Mutations in a minibinder directed at a Streptomyces YwqK family antitoxin

The target is a Streptomyces protein assigned to the YwqK family of antitoxins, and its sequence may represent one domain of the protein. The site spans a series of strands and loops, mixing exposed aromatic side chains with acidic and basic ones. All structures and binding effects described here are computed estimates that await experimental confirmation.

Target sequence: MKTRIEEDDCDFGDDMLVYHNGEPLTGEVVTRDAEGRMISLVHYVGGITSGPQTHWYADGSKKTEGTVMRGEAVGEWRSWHANGQLSEYTLFSQHGEYMRRQRWDKDGNLTVDKSYTA

Starting binder, 73 residues: MLKFPAKKMGFEDLMQFFKHQAKKNGISPEAFEVFEKQMEELLKEKDISEFALSREVQEEFLRLFLEFVAANQ

Predicted starting complex, target first:
């Protein structure tokens, strides 16, 4: 059973680990804006980001989405401009290495497209 | 001062730690927001993904954060 914890109840340590009640956190951490809206949901294992991450704009639209393994991005990552246009797509290997990077401006024009082959 | 992060981090993850460290040092949320926007602008100039900051960028942002903290108390 996953535990969902509010960001304000966490201690973000000087060692770059996240703690809850004195122990390295395992669970989901929710961040809210001043109006109480959820703007972030981040999974932790042993105080280190691990699992899905989602960030939202205040209007509830997605801002970023992807997966982390032990503090490093893996797999497909996406971000969007506030207007809903895709902003970035990055594909990472299971070891956190770039495989593809694409960026678009707010009008949907591709501005970066790089492939990384072994 | 703050210990250097040992891991390659996403921009949002790094800023989360900086935000909490700024708060611990009595820095207003408004001042930190200005700092965060400045880092976002710098990141746009770099040829890297916001989801995986290089060691060099993490070190640069940490140096700038420590300067920001010192300048704001």
């Amino acid at each position: 059973m996953k535990t969902r914890i509010e960001e304000d109840d966490c201690d973000f340590g000087d060692d770059m680990l996240v703690y809850h009640n004195g122990e390295p956190l395992t669970g989901e951490v929710v961040t809210r804006d001043a109006e109480g809206r959820m703007i972030s949901l981040v999974h932790y294992v042993g105080g280190i980001t691990s699992g899905p991450q989602t960030h939202w704009y205040a209007d509830g639209s997605k801002k970023t989405e992807g997966t982390v393994m032990r503090g490093e991005a893996v797999g497909e990552w996406r971000s969007w401009h506030a207007n809903g246009q895709l902003s970035e797509y990055t594909l990472f290997s299971q070891h956190g290495e770039y495989m593809r990077r694409q960026r678009w401006d707010k009008d949907g024009n591709l501005t970066v497209d790089k492939s990384y082959t072994a | 001062m703050l210990k250097f992060p040992a891991k390659k981090m996403g921009f949002e993850d790094l800023m989360q730690f900086f935000k909490h460290q700024a708060k611990k040092n009595g820095i207003s949320p408004e001042a930190f927001e200005v700092f965060e926007k400045q880092m976002e602008e710098l990141l746009k100039e770099k040829d890297i993904s916001e989801f995986a900051l290089s060691r060099e960028v993490q070190e640069e942002f940490l140096r700038l954060f420590l300067e920001f903290v010192a300048a704001n108390q």

In the starting model, the binder's first helix lies against target E7, D11, F12 and M16, while its loop at positions 47 to 52 meets target W77, E88, T90, F92, Y98 and R101. Each design is made from, and compared with, the best so far, called the reference. Mutated positions always belong to the binder.

With L to K at position 14 and I to L at position 48, the binder is predicted to bind far less tightly. L14 only grazes target M16, and K14 makes no lasting contact. L48 keeps the backbone hydrogen bond to target R103 and adds contact with Y98. The binder also adopts a different pose, perhaps because a charge at position 14 disturbs its fold, although the mutations are not separated.

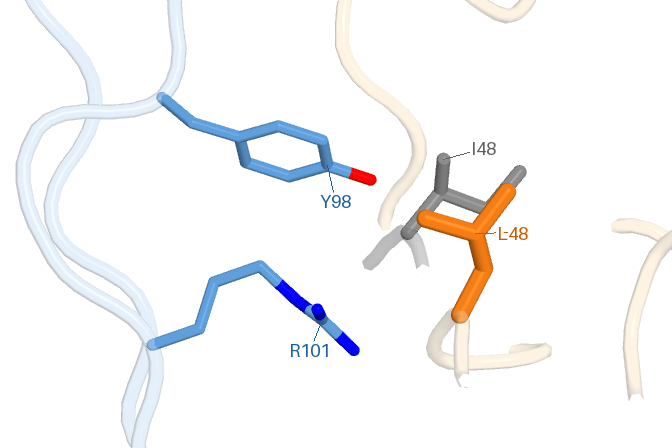
I to L at position 48 near target Y98 and R101, with the old side chain gray, the new one orange and target residues blue. The close-ups each come from a single predicted structure, whose polar contacts are dashed; the discussion ignores those that don't recur across predictions.

With K to R at position 24, S to D at position 49 and E to L at position 50, the binder is expected to rank alongside the reference. R24 pairs with target D14 instead of D11. L50 removes a negative charge near target E88, but D49 introduces another while forming a salt bridge with target R101. These changes may offset one another.

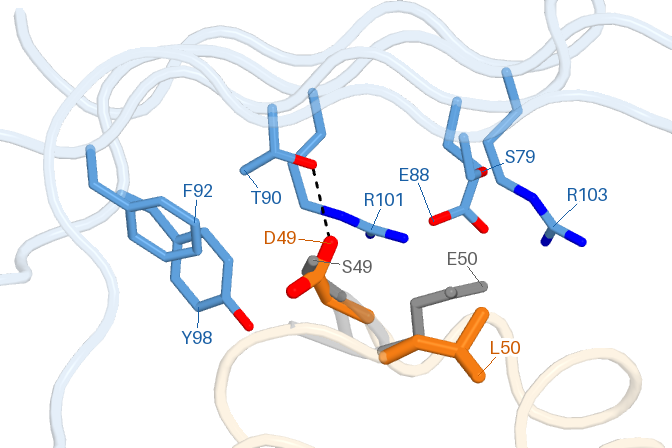
S to D at position 49 and E to L at position 50, with target E88, Y98 and R101.

The binder with Q to Y at position 21, S to K at position 49 and F to M at position 51 underperforms the reference by a wide predicted margin. Y21 loses the hydrogen bond to target D14, and K49 loses those to target E88 and T90. F51 sits among target T64, W77, R78, S79, E88 and F92, whereas M51 reaches only A73, W77 and F92. The losses are too dispersed to assign to one mutation.

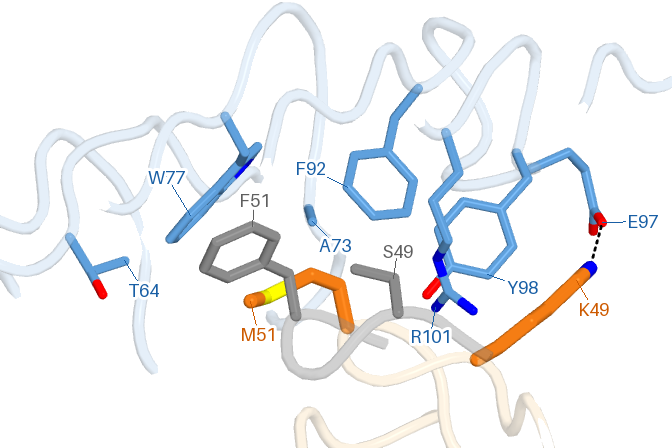
F to M at position 51 and S to K at position 49, with target W77, F92 and Y98.

The variant with K to N at position 24, S to H at position 49 and E to H at position 50 is predicted to perform worse than the reference. Short, neutral N24 loses the salt bridge to target D11 and the hydrogen bond to the F12 backbone. H49 gains contact with target W77 and F92 but gives up hydrogen bonds to E88 and T90, and H50 finds no stable partner. The added ring contacts apparently fail to compensate.

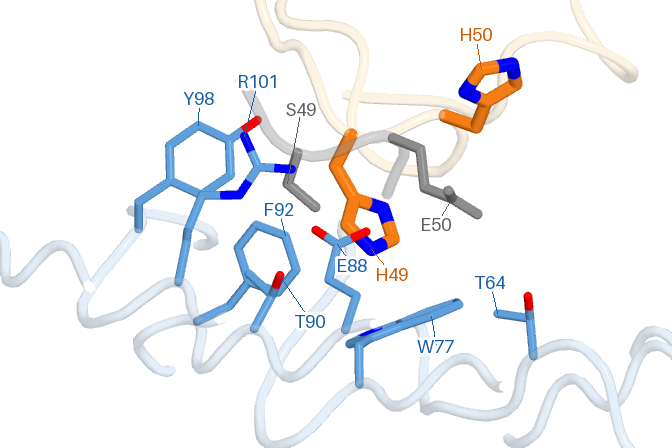
S to H at position 49 and E to H at position 50, with target W77, E88, T90 and F92.

When L to E at position 14, Q to I at position 16 and H to D at position 20 are introduced, predicted affinity falls sharply. The complex cannot be modelled reliably, so the new contacts are unknown. In the reference, Q16 and H20 both hydrogen bond to target E7 and rest against F12. Isoleucine cannot make that side-chain bond, and aspartate would plausibly repel E7.

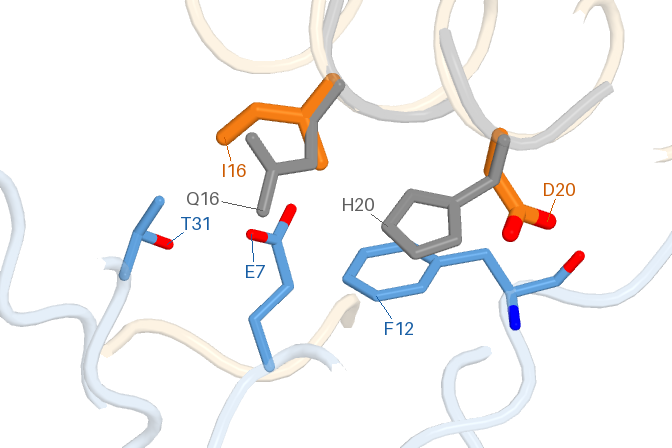
H to D at position 20 and Q to I at position 16, laid onto the reference pose beside target E7, F12 and T31.

With L to N at position 2, Q to H at position 16 and S to Q at position 49, the modelled binder appears to bind less tightly. N2 largely withdraws from target D14. H16 stays against target F12 but loses the hydrogen bond to E7. Q49 preserves the side-chain bonds to target E88 and T90, though not the backbone bond to Y98. Any of these losses could contribute.

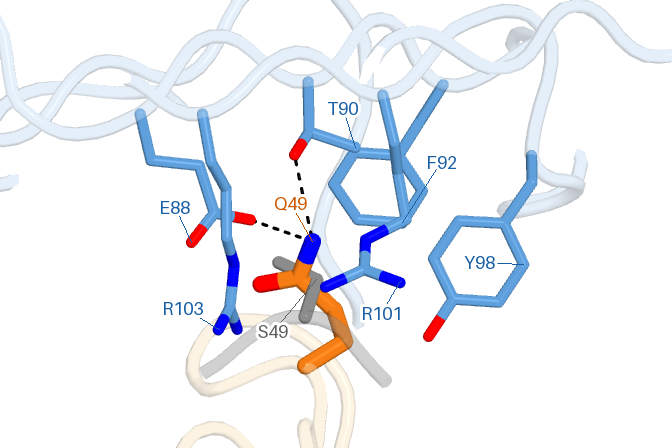
S to Q at position 49, with target E88, T90 and Y98.

With D to H at position 13, H to W at position 20 and K to Q at position 44, the binder is expected to rank far below the reference. H13 exchanges a hydrogen bond to target Q53 for contact with T49, while position 44 stays peripheral. W20 lies against target D11 and F12 without bonding to E7. Binder K19 also loses target E7, and binder F17 loses target L17 and V18, suggesting that the larger ring may unseat the helix.

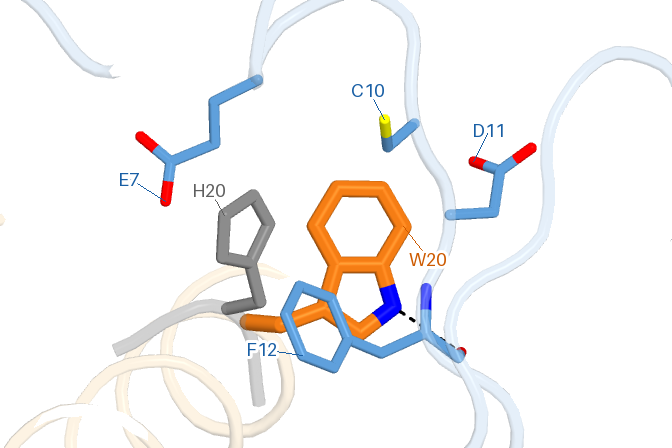
H to W at position 20, with target E7, D11 and F12.

The binder with K to R at position 8 and Q to K at position 16 is predicted to outbind the reference. K8 only skims target G71 and E72, whereas R8 hydrogen bonds to the target G96 backbone. K16 retains contact with target F12, turns the hydrogen bond with E7 into a salt bridge, and bonds to T31 and S40. Lysine seems suited to this spot because its chain can lie along the ring while its amine reaches polar partners. The mutations share the credit, and both enter the new reference.

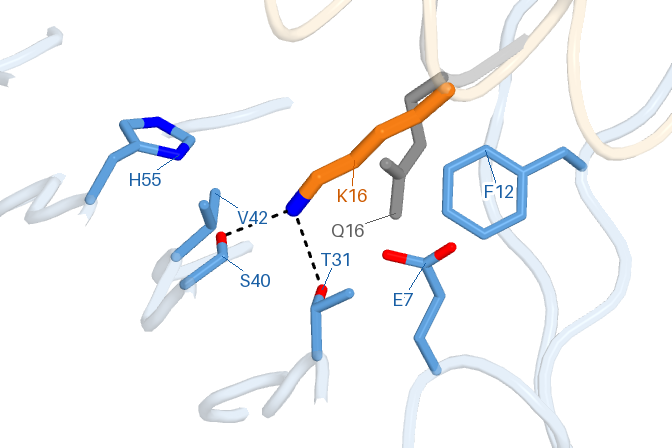
Q to K at position 16, with target E7, F12, T31 and S40.

The variant with M to S at position 1, L to I at position 14 and S to N at position 49 performs on par with the reference in the prediction. Positions 1 and 14 lose only marginal contacts. N49 keeps the hydrogen bond to target T90 and adds one to E88, which S49 lacks in this reference, but drops the backbone bond to Y98. The exchange appears even, and the reference is unchanged.

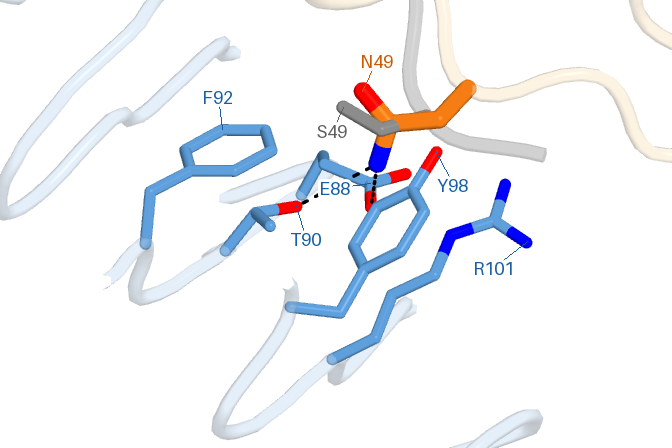
S to N at position 49, with target E88, T90 and Y98.

When F to T at position 17, K to D at position 44 and F to A at position 51 are introduced, predicted affinity falls. F17 covers target F12, M16, L17 and V18, of which T17 retains only M16. D44 forms a salt bridge with target R103, and A51 touches only target W77 and F92. Lost nonpolar contact is a likely cause, but this design cannot show which ring matters.

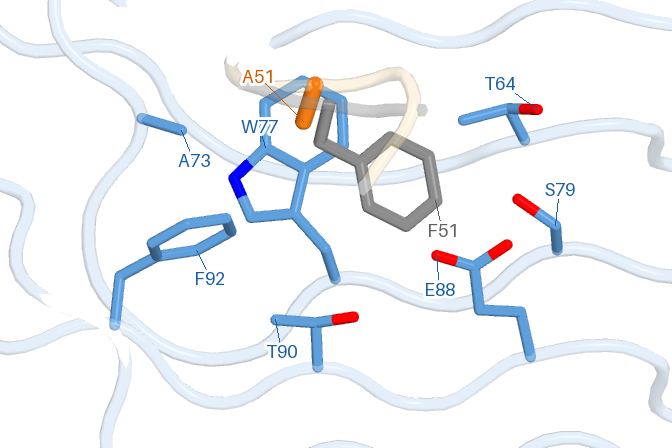
F to A at position 51, with target T64, W77 and F92.

With K to R at position 7 and S to N at position 49, the binder is predicted to bind about as tightly as the reference. R7 extends the contact with target E72 to G71, and N49 again bonds to target E88 and T90. These additions bring no clear benefit, and neither is retained.

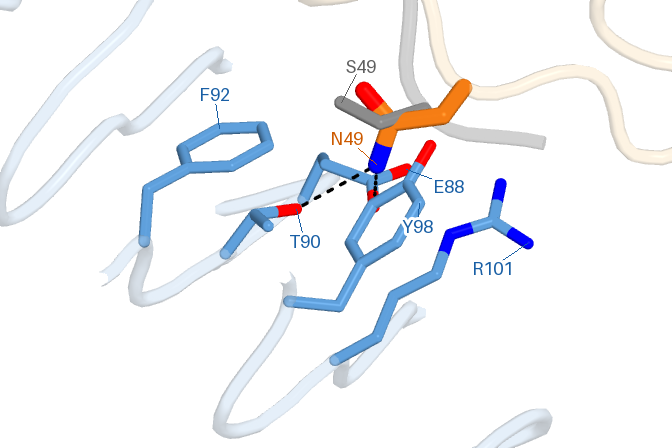
S to N at position 49, with target E88, T90 and F92.

With K to R at position 7, D to G at position 47 and S to N at position 49, the binder is expected to rank above the reference. This design differs from the preceding one only by G47, which therefore accounts for the gain in this background. Glycine gives up the salt bridges to target R101 and K114 and bonds to R101 through its backbone, while N49 now also rests against R101. The contacts alone do not explain the gain, although a more flexible loop might settle more easily. All three mutations are carried forward.

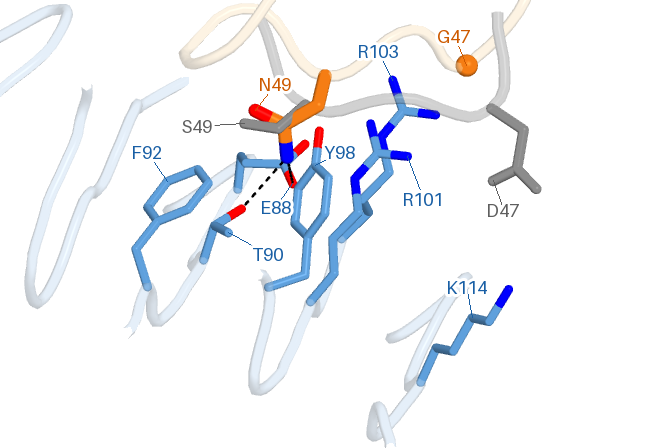
S to N at position 49 and D to G at position 47, with target E88, T90, R101 and K114.

The binder with K to D at position 44 and F to A at position 51 is predicted to match the reference. Position 44 remains only loosely near target R103. A51 again keeps just target W77 and F92, while binder E50 gains a hydrogen bond to target T64, possibly compensating. The F51 ring thus seems dispensable here. This points to T17 as the cause of the earlier decline, although the reference has since changed.

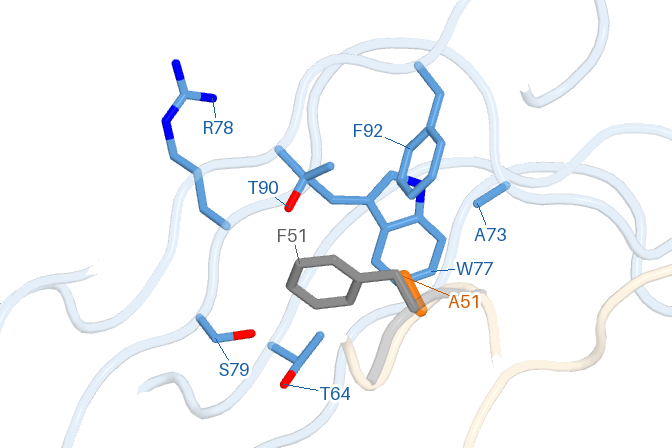
F to A at position 51, with target T64, W77, S79 and F92.

The variant with M to L at position 1, F to N at position 17 and F to Y at position 51 is predicted to perform far worse than the reference. L1 loses the backbone bond to target D14. Y51 keeps most of the ring's contacts and hydrogen bonds to target S79, although burying a hydroxyl can carry a cost. N17 bonds to the target G13 backbone but abandons F12, L17 and V18. As with threonine, a small polar residue seems a poor cover for this hydrophobic patch.

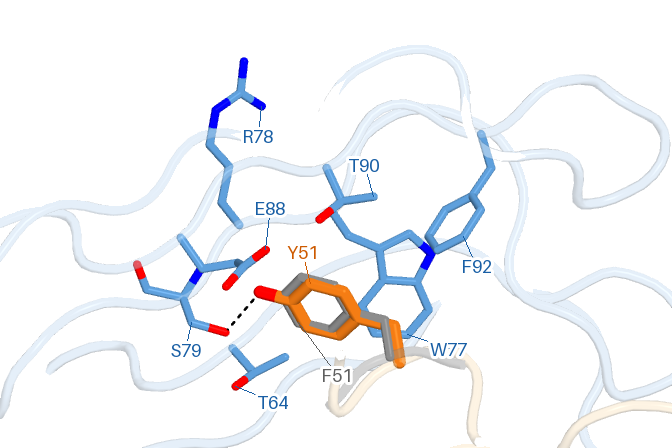
F to Y at position 51, with target W77, S79 and F92.

When M to S at position 1, K to R at position 3 and P to A at position 29 are introduced, predicted affinity holds. Positions 1 and 3 still bond to target D14 through their backbones, which may explain the tolerance. Position 29 makes no persistent contact in either form.

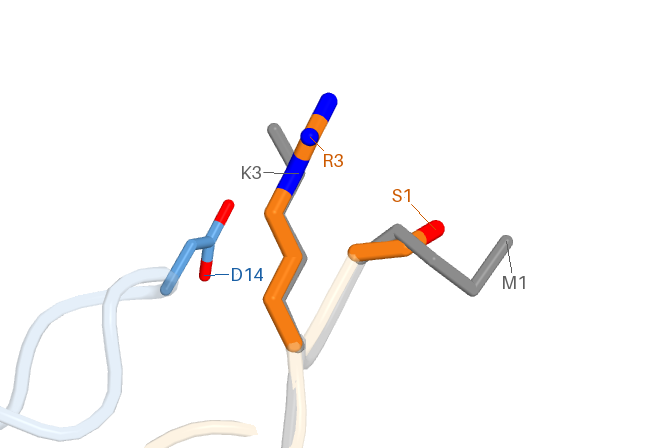
K to R at position 3 and M to S at position 1, with target D14.

With M to L at position 9 and K to R at position 24, the modelled binder appears to bind just as tightly. L9 makes less contact with target M16 than methionine does. R24 preserves the interactions with target D11 and the F12 backbone and adds a salt bridge to D14, without a net gain. The reference stands.

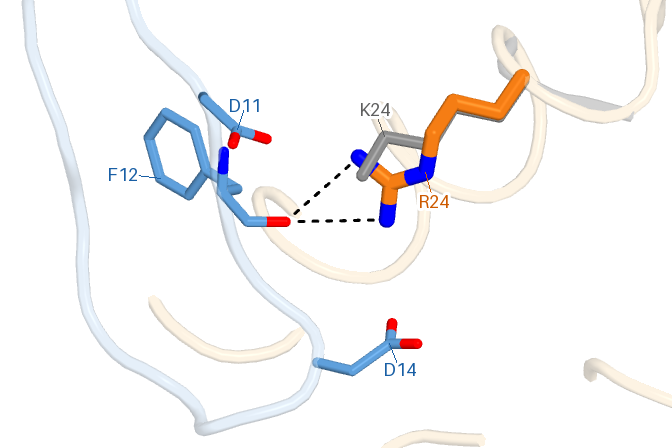
K to R at position 24, with target D11, F12 and D14.

The best design overall carries K to R at positions 7 and 8, Q to K at position 16, D to G at position 47 and S to N at position 49. It is predicted to bind far better than the starting binder, with a confidently modelled interface.

Final sequence: MLKFPARRMGFEDLMKFFKHQAKKNGISPEAFEVFEKQMEELLKEKGINEFALSREVQEEFLRLFLEFVAANQ

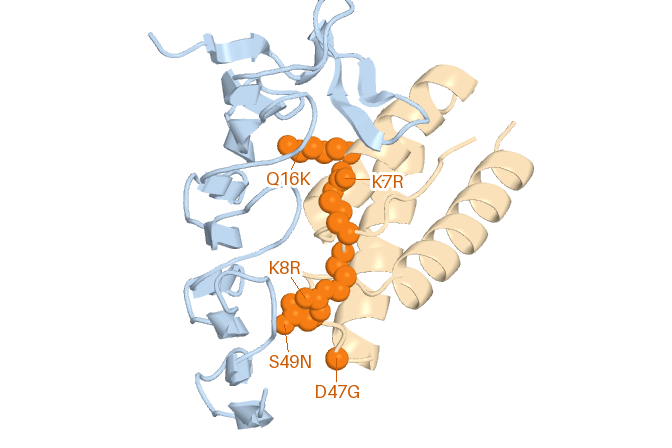
The whole final complex, with the target pale blue, the binder pale orange and side chains that differ from the start as orange spheres.

For this target, the predictions favor a first helix that combines hydrophobic cover with partners for acidic residues. This means a large nonpolar side chain at binder position 17 over target F12, M16, L17 and V18, K16 and H20 facing target E7, and K or R at position 24 near target D11 and D14. R8, favored together with K16, reaches the target G96 backbone. In the binder loop, they favor glycine at position 47 and a compact hydrogen-bonding residue, such as S or N, at position 49 beside target E88 and T90. F51 fills the space by target W77 and F92, although alanine is tolerated in the final background. Choices to avoid, each seen only alongside other mutations, are a charge at position 14, a small polar residue at 17, loss of the bond to target E7 from 16 or 20, and K, H or Q at 49.